The starting design was a 121-residue nanobody directed at an anti-sigma factor antagonist from Chloroflexota. All structures and binding effects described here were inferred by computation, and none was observed experimentally.

Target sequence: MMIETIHLKRCDLLTVKGRFDSNTSPDLEKALRASMDAGVYRIVLDMEGVEFFGSAAIRVLIATYKECRRWNRGDVLLARVPERIQRVFDIAGIAPLVKMYDDPVVAVGSF

Starting nanobody: QVQLVESGGGLVQAGGSLRLSCAASGFTSDPLAAHWYRQAPGKEREWVAAINFILDVTHYADSVKGRFTISRDNAKNTVYLQMNSLKPEDTAVYYCNVEAYDDSDDVVPYWGQGTQVTVSS

This is the structural model for those sequences.
């Protein structure tokens, strides 16, 4: 499991790889919290390398999404969500909430 | 091994109530969603209710809104369907469906065997 943050002019781009289960989701939460603590509420999550994204990770994502959208100060956008993970998001009921992009450059550019 | 066991069906008079249970076991990670379906004799299986376990958001078919309530007890891994103001039209076999991870990390539907609900007029 790997998380890399790139601080861009208008947002943070987080590249995430590997398995995000109950043991590793706290690391995802810390990385997203670090962006928000620095005053960055515009976040792109590039998910091409994600192998597993379990319930704990989805709860982290939703909590961050809600925080970033408070007072219209930002959003959490997803890029390159693998088809298998997109099915999980559909079943979990979060697909209508979180915007998804095929290209992380387009997601960044939307900010 | 994943098992879903439905219970609580039976014969009830119109206007009465029943509570169906779906006890789930053998999951390796938390399920994501549950549904109730029903199938009356000579009819296609129809969707009745859904609950999303992440957001606890519920959805209902128009034919049951206001009368049926889906809920869950996470501590017991059990999904419920509270059925009030029952009508003869509610007579059917009721099926529990749970969507959860399998051993290959795919999310798949699991089905119970069904429980009969008969509403007499």
């Amino acid at each position: 499991m790997m998380i890399e943050t790139i601080h861009l002019k208008r947002c943070d781009l987080l590249t995430v790889k590997g398995r995000f289960d109950s043991n590793t989701s706290p690391d995802l939460e810390k990385a997203l919290r670090a962006s928000m603590d620095a005053g960055v509420y515009r976040i792109v999550l590039d998910m091409e390398g994600v192998e597993f994204f379990g319930s704990a990770a989805i709860r982290v994502l939703i909590a961050t999404y809600k925080e970033c959208r408070r007072w219209n100060r930002g959003d959490v956008l997803l890029a390159r969500v693998p088809e298998r993970i997109q099915r999980v998001f559909d079943i979990a009921g979060i697909a209508p909430l979180v915007k998804m992009y095929d290209d992380p450059v387009v997601a960044v550019g939307s900010f | 091994q994943v098992q879903l066991v439905e219970s609580g069906g039976g014969l009830v008079q119109a206007g009465g109530s029943l509570r169906l249970s779906c006890a789930a076991s053998g999951f390796t990670s938390d399920p994501l969603a549950a549904h109730w379906y029903r199938q009356a004799p000579g009819k296609e299986r129809e969707w009745v209710a859904a609950i999303n376990f992440i957001l606890d958001v519920t959805h209902y078919a128009d034919s049951v809104k206001g009368r049926f309530t889906i809920s869950r007890d996470n501590a017991k891994n059990t999904v419920y369907l509270q059925m009030n103001s029952l009508k003869p039209e509610d007579t059917a076999v009721y099926y529990c469906n749970v969507e959860a991870y399998d051993d290959s990390d795919d999310v798949v539907p699991y089905w119970g065997q069904g429980t009969q609900v008969t509403v007499s007029s």

Numbering runs sequentially along each chain, without an antibody scheme. The nanobody sat against a largely hydrophobic helical surface and its neighboring loops. Its L32 (CDR1) and E99 (CDR3) lay on target I91. In CDR2, N52 rested on target A92, and I54 on target S55, I58 and R59.

In CDR3, Y101 packed against target F52 and V88, and V107 against target V88 and I91. Binder D105 and D106 formed salt bridges with target R19 and R84, respectively. Each mutant was compared with the best design up to that point, called the parent sequence.

## Mutant 1: D30L, I54E, Y101M

With D30L, I54E and Y101M, the modelled interface deteriorated sharply. No reliable pose emerged, so the new contacts are unknown. Binder D30 had only grazed target S55, but I54E put a charge where isoleucine had met target I58, and Y101M removed the ring lying on target F52 and V88. Either could have been costly.

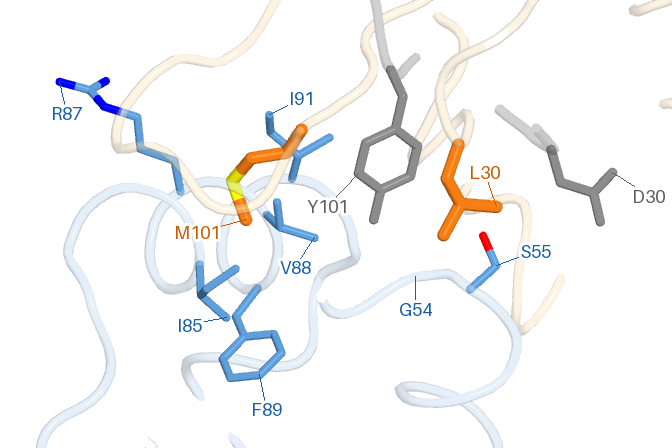
Y101M and D30L laid onto the parent's pose near target S55, V88 and I91, with old side chains gray, new ones orange and target residues blue. The close-ups each come from a single predicted structure, whose polar contacts are dashed; some don't hold up in repeat predictions, and the text doesn't count them.

## Mutant 2: S29H

S29H, in CDR1, had an essentially neutral predicted effect. Serine had made no lasting contact, whereas histidine reached target F52. Contact between rings can help, but this one brought no clear benefit, and the change was not kept.

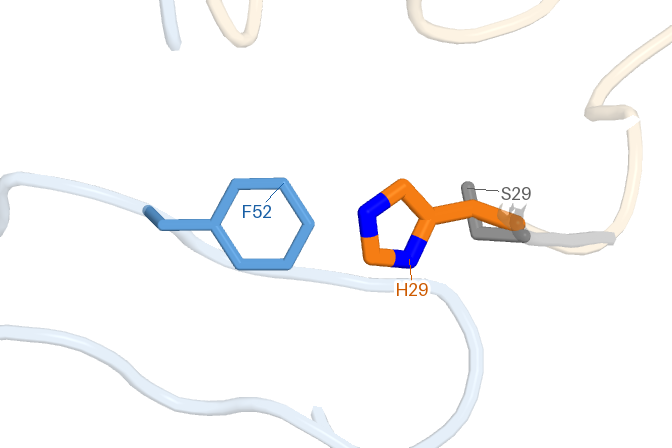
S29H beside target F52.

## Mutant 3: D105G

D105G left predicted binding about where it was. The aspartate had paired with target R19, packed on target F52 and hydrogen-bonded through its backbone to target R84. Glycine only brushed the last two. The salt bridge may have been worth little, as is common when water competes for both charges. The parent sequence stayed.

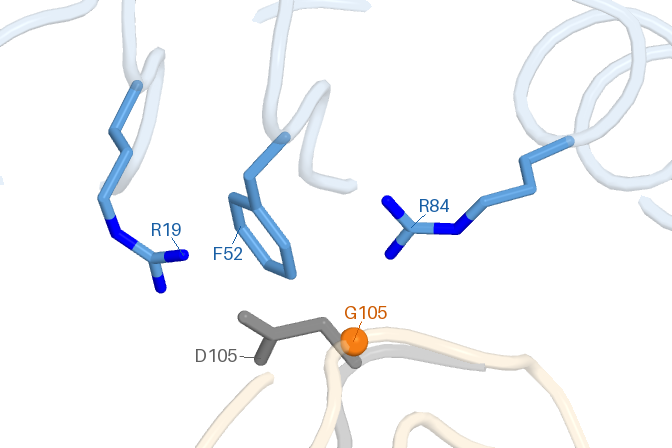
D105G with target R19, F52 and R84.

## Mutant 4: S29H, Y101F, V107A

The combination of S29H, Y101F and V107A was predicted to bind more tightly. Binder H29 again met target F52. F101 lacked the tyrosine's hydrogen bond to the backbone of target F53, but kept target F52 and V88 and added G54. The smaller A107 largely withdrew from target V88 and I91. Meanwhile, binder L32 gained target V88, and binder L55 reached target I94 and L97.

Since S29H alone had been neutral, the CDR3 changes may have let the hydrophobic surfaces settle together, though neither was isolated. This mutant became the parent sequence.

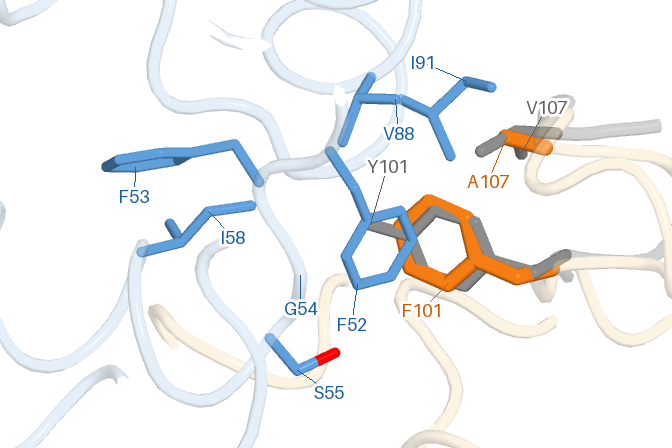
Y101F and V107A among target F52, G54, V88 and I91.

## Mutant 5: H29L, P31G, L55D

A large predicted loss followed from H29L, P31G and L55D. Binder L29 lost the contact with target F52, while G31, like the proline, hardly met target S55. In CDR2, D55 exchanged the leucine's packing on target I94 and L97 for a salt bridge to target K66. That was plausibly a poor trade on a nonpolar patch, although glycine may also have loosened CDR1.

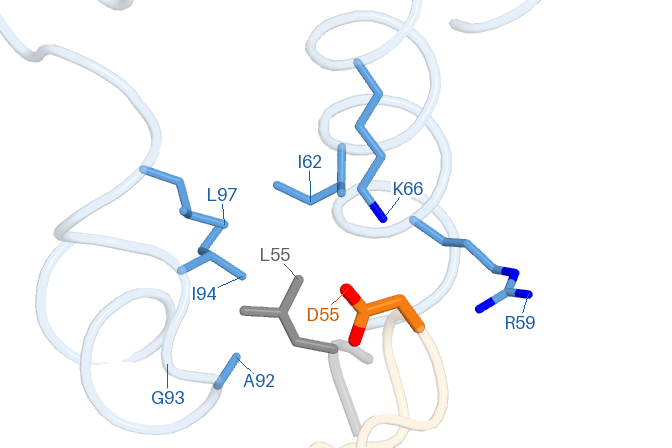
L55D near target K66, I94 and L97.

## Mutant 6: D30M, I54V, A107P

D30M, I54V and A107P were together computed to be unfavorable. Binder M30 kept the backbone hydrogen bond to target S55 and added packing there. The shorter V54 held target I58 and gained S55 and A92 but lost R59, while binder N52 came off target A92. P107 filled in against target V88 and I91. The contacts, several of them new, did not clearly explain the decline.

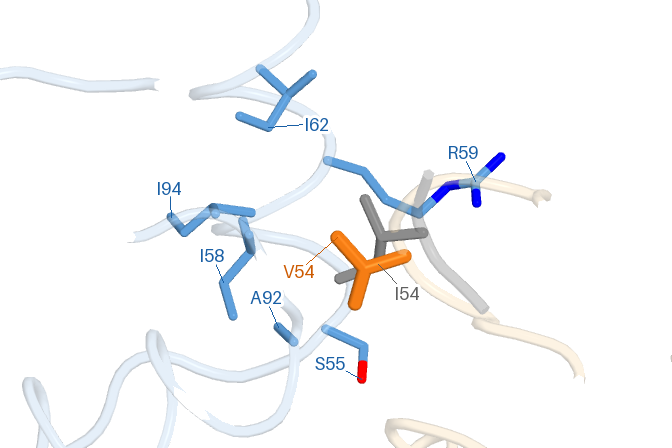
I54V with target S55, I58, R59 and A92.

## Mutant 7: F53L

F53L, in CDR2, made no appreciable difference to the modelled interface. The phenylalanine had scarcely reached target R59, and the leucine hydrogen-bonded to it through the backbone, which needs no particular side chain. Binder L55 gained target I62 as binder N52 lost target A92. The change was dropped.

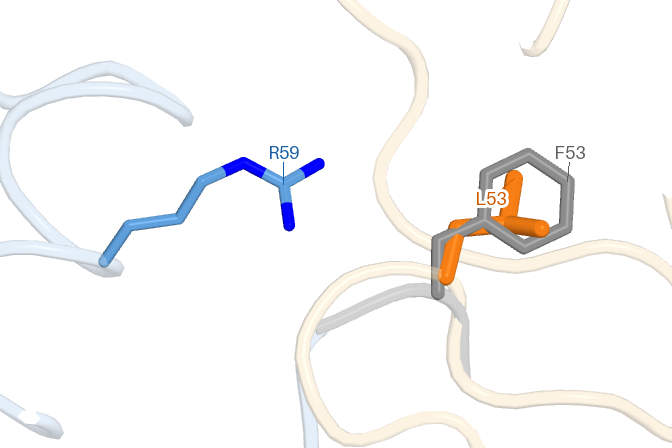
Binder F53L beside target R59.

## Mutant 8: N52M, F101D, D106Y

For N52M, F101D and D106Y, the predicted effect was strongly negative. Binder M52 extended from target A92 to G93. D101 hydrogen-bonded to the backbone of target S55 but no longer covered target V88. Y106 gave up the salt bridge to target R84 and spread over target F52, F53, R84 and V88.

Binder L32 lost target V88 and I91, and binder H29 lost target F52. A charge in place of the central ring, with a bulky residue nearby, may have disrupted the hydrophobic core.

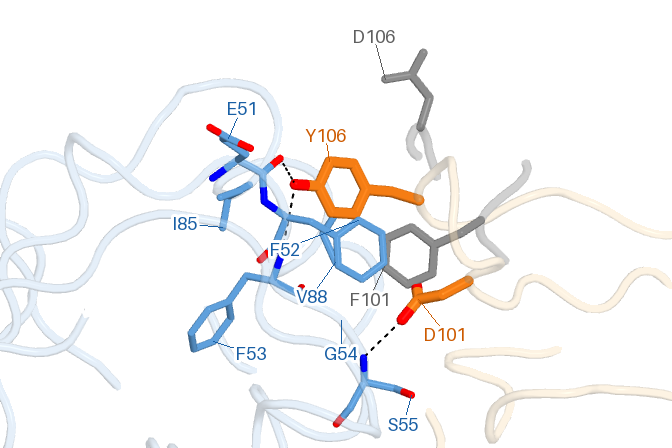
F101D and D106Y near target F52, F53, S55 and V88.

## Mutant 9: E99L

E99L alone was predicted to bind much more weakly. Leucine packed on target I91 just as glutamate had, and binder N52 switched from packing on target A92 to hydrogen-bonding with its backbone. However, binder L32 lost both target V88 and I91. The branched side chain may have displaced L32 or altered the CDR3 conformation, so a more hydrophobic residue did not mean a better fit.

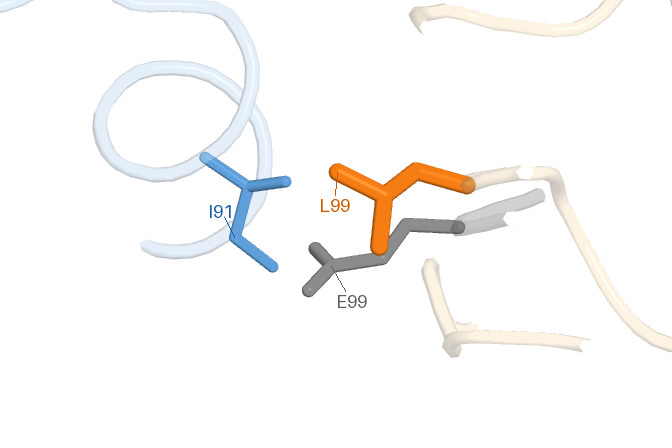
E99L against target I91.

## Mutant 10: A33K

With A33K, in CDR1, the modelled interface improved. Alanine had been almost out of reach of target I91, whereas lysine packed against it. No salt bridge appeared, suggesting that the useful part was the lysine's long hydrocarbon stem. Binder N52 traded its packing on target A92 for a hydrogen bond to that residue's backbone, and binder L55 gained target I62. K33 was carried into the parent sequence.

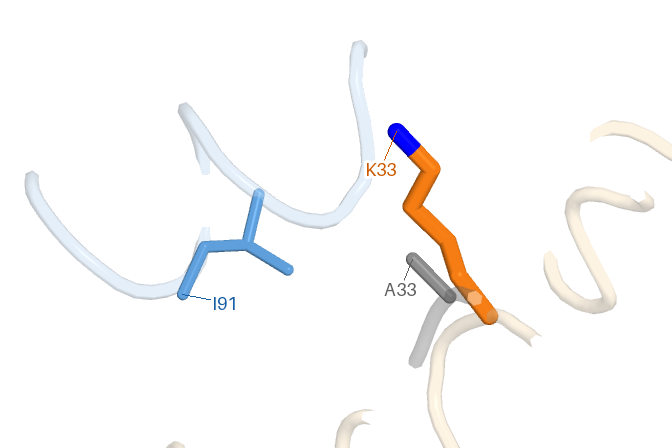
A33K against target I91.

## Mutant 11: L32T, N52M, L55S

L32T, N52M and L55S were computed to be highly unfavorable. The mutant could not be placed on the target with confidence. In the parent sequence, L32 had covered target V88 and I91, L55 had lain on target I62 and G93, and N52 had bonded to the backbone of target A92. Small polar residues probably could not replace the two leucines, and methionine could not supply the side-chain hydrogen bond.

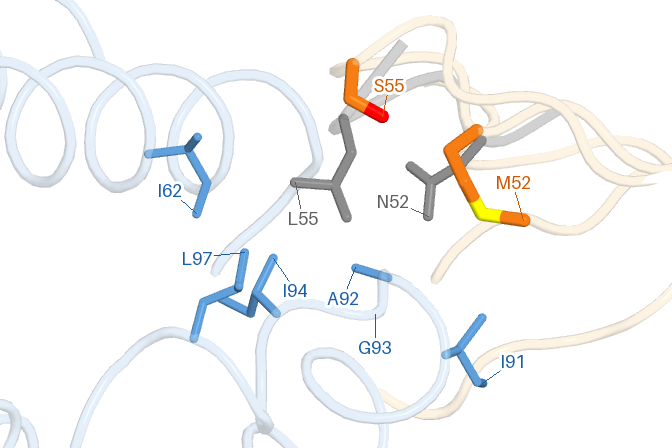
L55S and N52M laid onto the parent's pose near target I62, A92 and G93.

## Mutant 12: P31I, F53D, D106E

P31I, F53D and D106E produced a steep predicted loss. Binder I31 lost the proline's faint contacts with target S55 and R59, and binder D53 stayed marginal to target R59. The longer E106 kept the salt bridge to target R84 and added one to R87. Yet binder L32 slipped off target V88, and binder K33 off target I91. The extra charge pairing apparently could not offset a disturbed CDR1, perhaps one that missed its rigid proline.

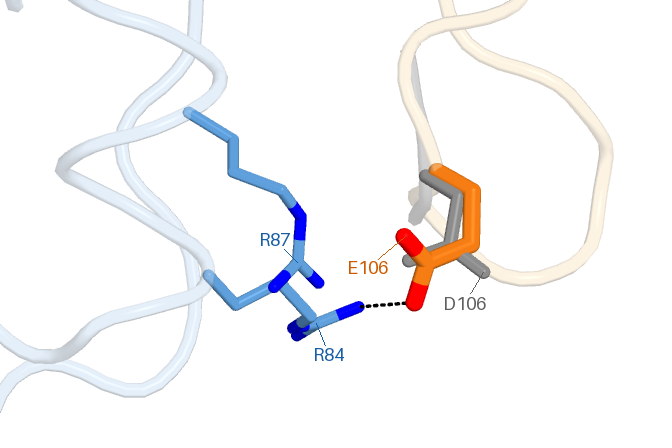
D106E with target R84 and R87.

## Mutant 13: H29S, K33A, N52S

The mutant carrying H29S, K33A and N52S was predicted to bind more weakly. The two reversions removed the packing on target F52 and most of that on target I91, respectively. Binder S52 preserved the hydrogen bond to the backbone of target A92. The result fitted the earlier benefit of K33, though the other changes may have contributed.

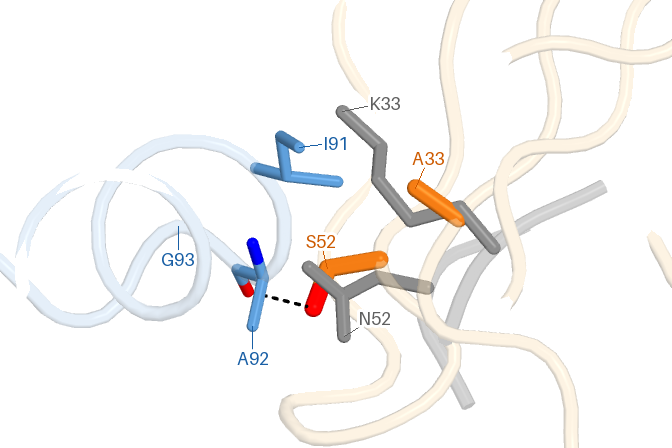
N52S and K33A near target I91, A92 and G93.

## Mutant 14: L32Q, F53V, D106E

Under L32Q, F53V and D106E, the modelled interface deteriorated severely. No dependable pose was found. Binder F53 had been peripheral, and glutamate at 106 had already proved able to reach target R84. Suspicion therefore fell mainly on the polar glutamine replacing L32 over target V88 and I91, although D106E had also appeared in an earlier large loss.

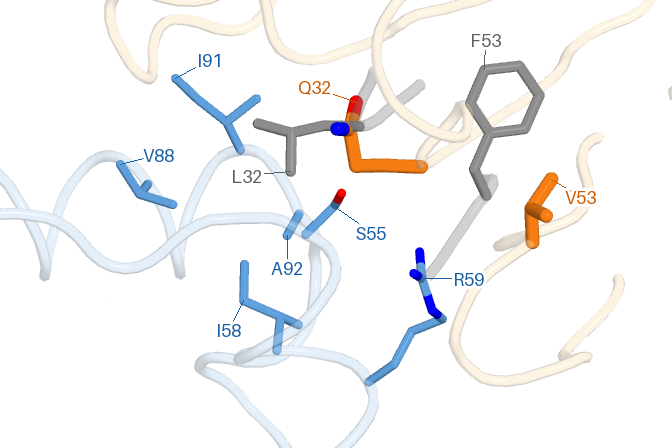
L32Q and F53V near target R59, V88 and I91.

## Mutant 15: L32F, I54L, A107L

The predicted effect of L32F, I54L and A107L was markedly negative. Binder F32 spread across target S55, I58, V88 and A92 but left I91. L54 kept target I58 and R59, swapping S55 for A92. Although L107 reached target I91, binder K33 and E99 both lost it, and binder S104 lost its backbone hydrogen bond to target R84. All three changes were hydrophobic, so size and shape were the likelier problem.

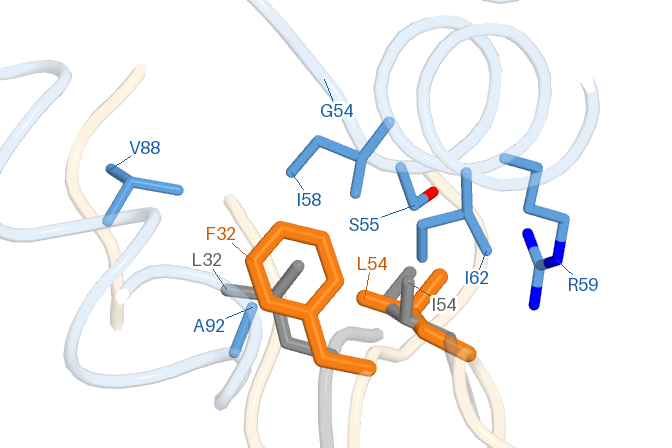
I54L and L32F among target S55, I58, V88 and A92.

## Mutant 16: D105G

D105G, now in the improved parent sequence, was again computed to be roughly neutral. Glycine gave up the salt bridge to target R19 and only skimmed target F52 and R84, while binder D106 added packing on target R84. The aspartate seemed dispensable, but it was retained.

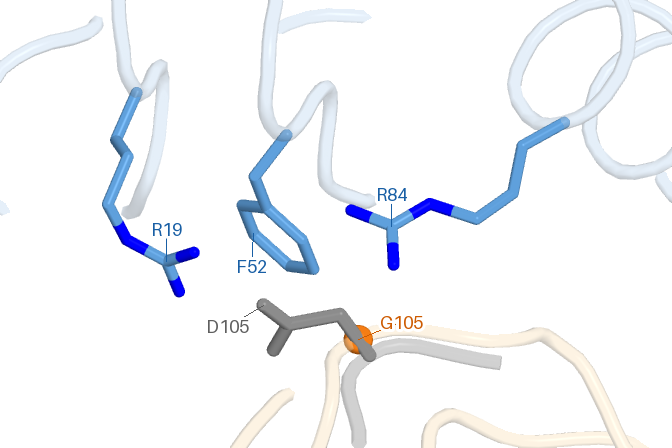
D105G near target R19, F52 and R84.

## The final design and the target's preferences

The best design was mutant 10, carrying S29H, A33K, Y101F and V107A. It had a confidently modelled interface and was predicted to bind far more tightly than the start.

Final nanobody: QVQLVESGGGLVQAGGSLRLSCAASGFTHDPLKAHWYRQAPGKEREWVAAINFILDVTHYADSVKGRFTISRDNAKNTVYLQMNSLKPEDTAVYYCNVEAFDDSDDAVPYWGQGTQVTVSS

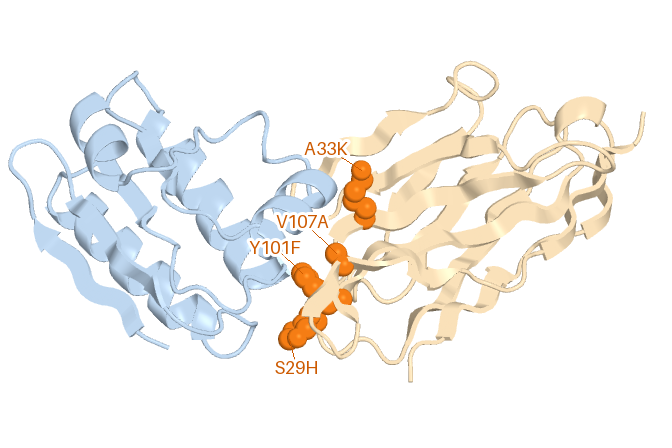
The final complex, with the target pale blue, the binder pale orange and side chains that differ from the start as orange spheres.

The predictions favor close coverage of target V88 and I91, with leucine at binder position 32, a long side chain such as lysine at 33, and glutamate rather than leucine at 99. They also favor phenylalanine at 101, spanning target F52 and V88, alongside a small residue at 107. In CDR2, they favor isoleucine at 54 against target I58, leucine at 55 near target I62, and a hydrogen-bond donor at 52 for the backbone of target A92. Only the preferences at 33 and 99 were established by single changes.

Binder D106 supplied a salt bridge to target R84, while D105G and F53L were tolerated. The predictions argue against polar or charged replacements at binder positions 32, 54, 55 and 101, against extra bulk that crowds the residues around target I91, and against gaining salt bridges at the expense of hydrophobic packing.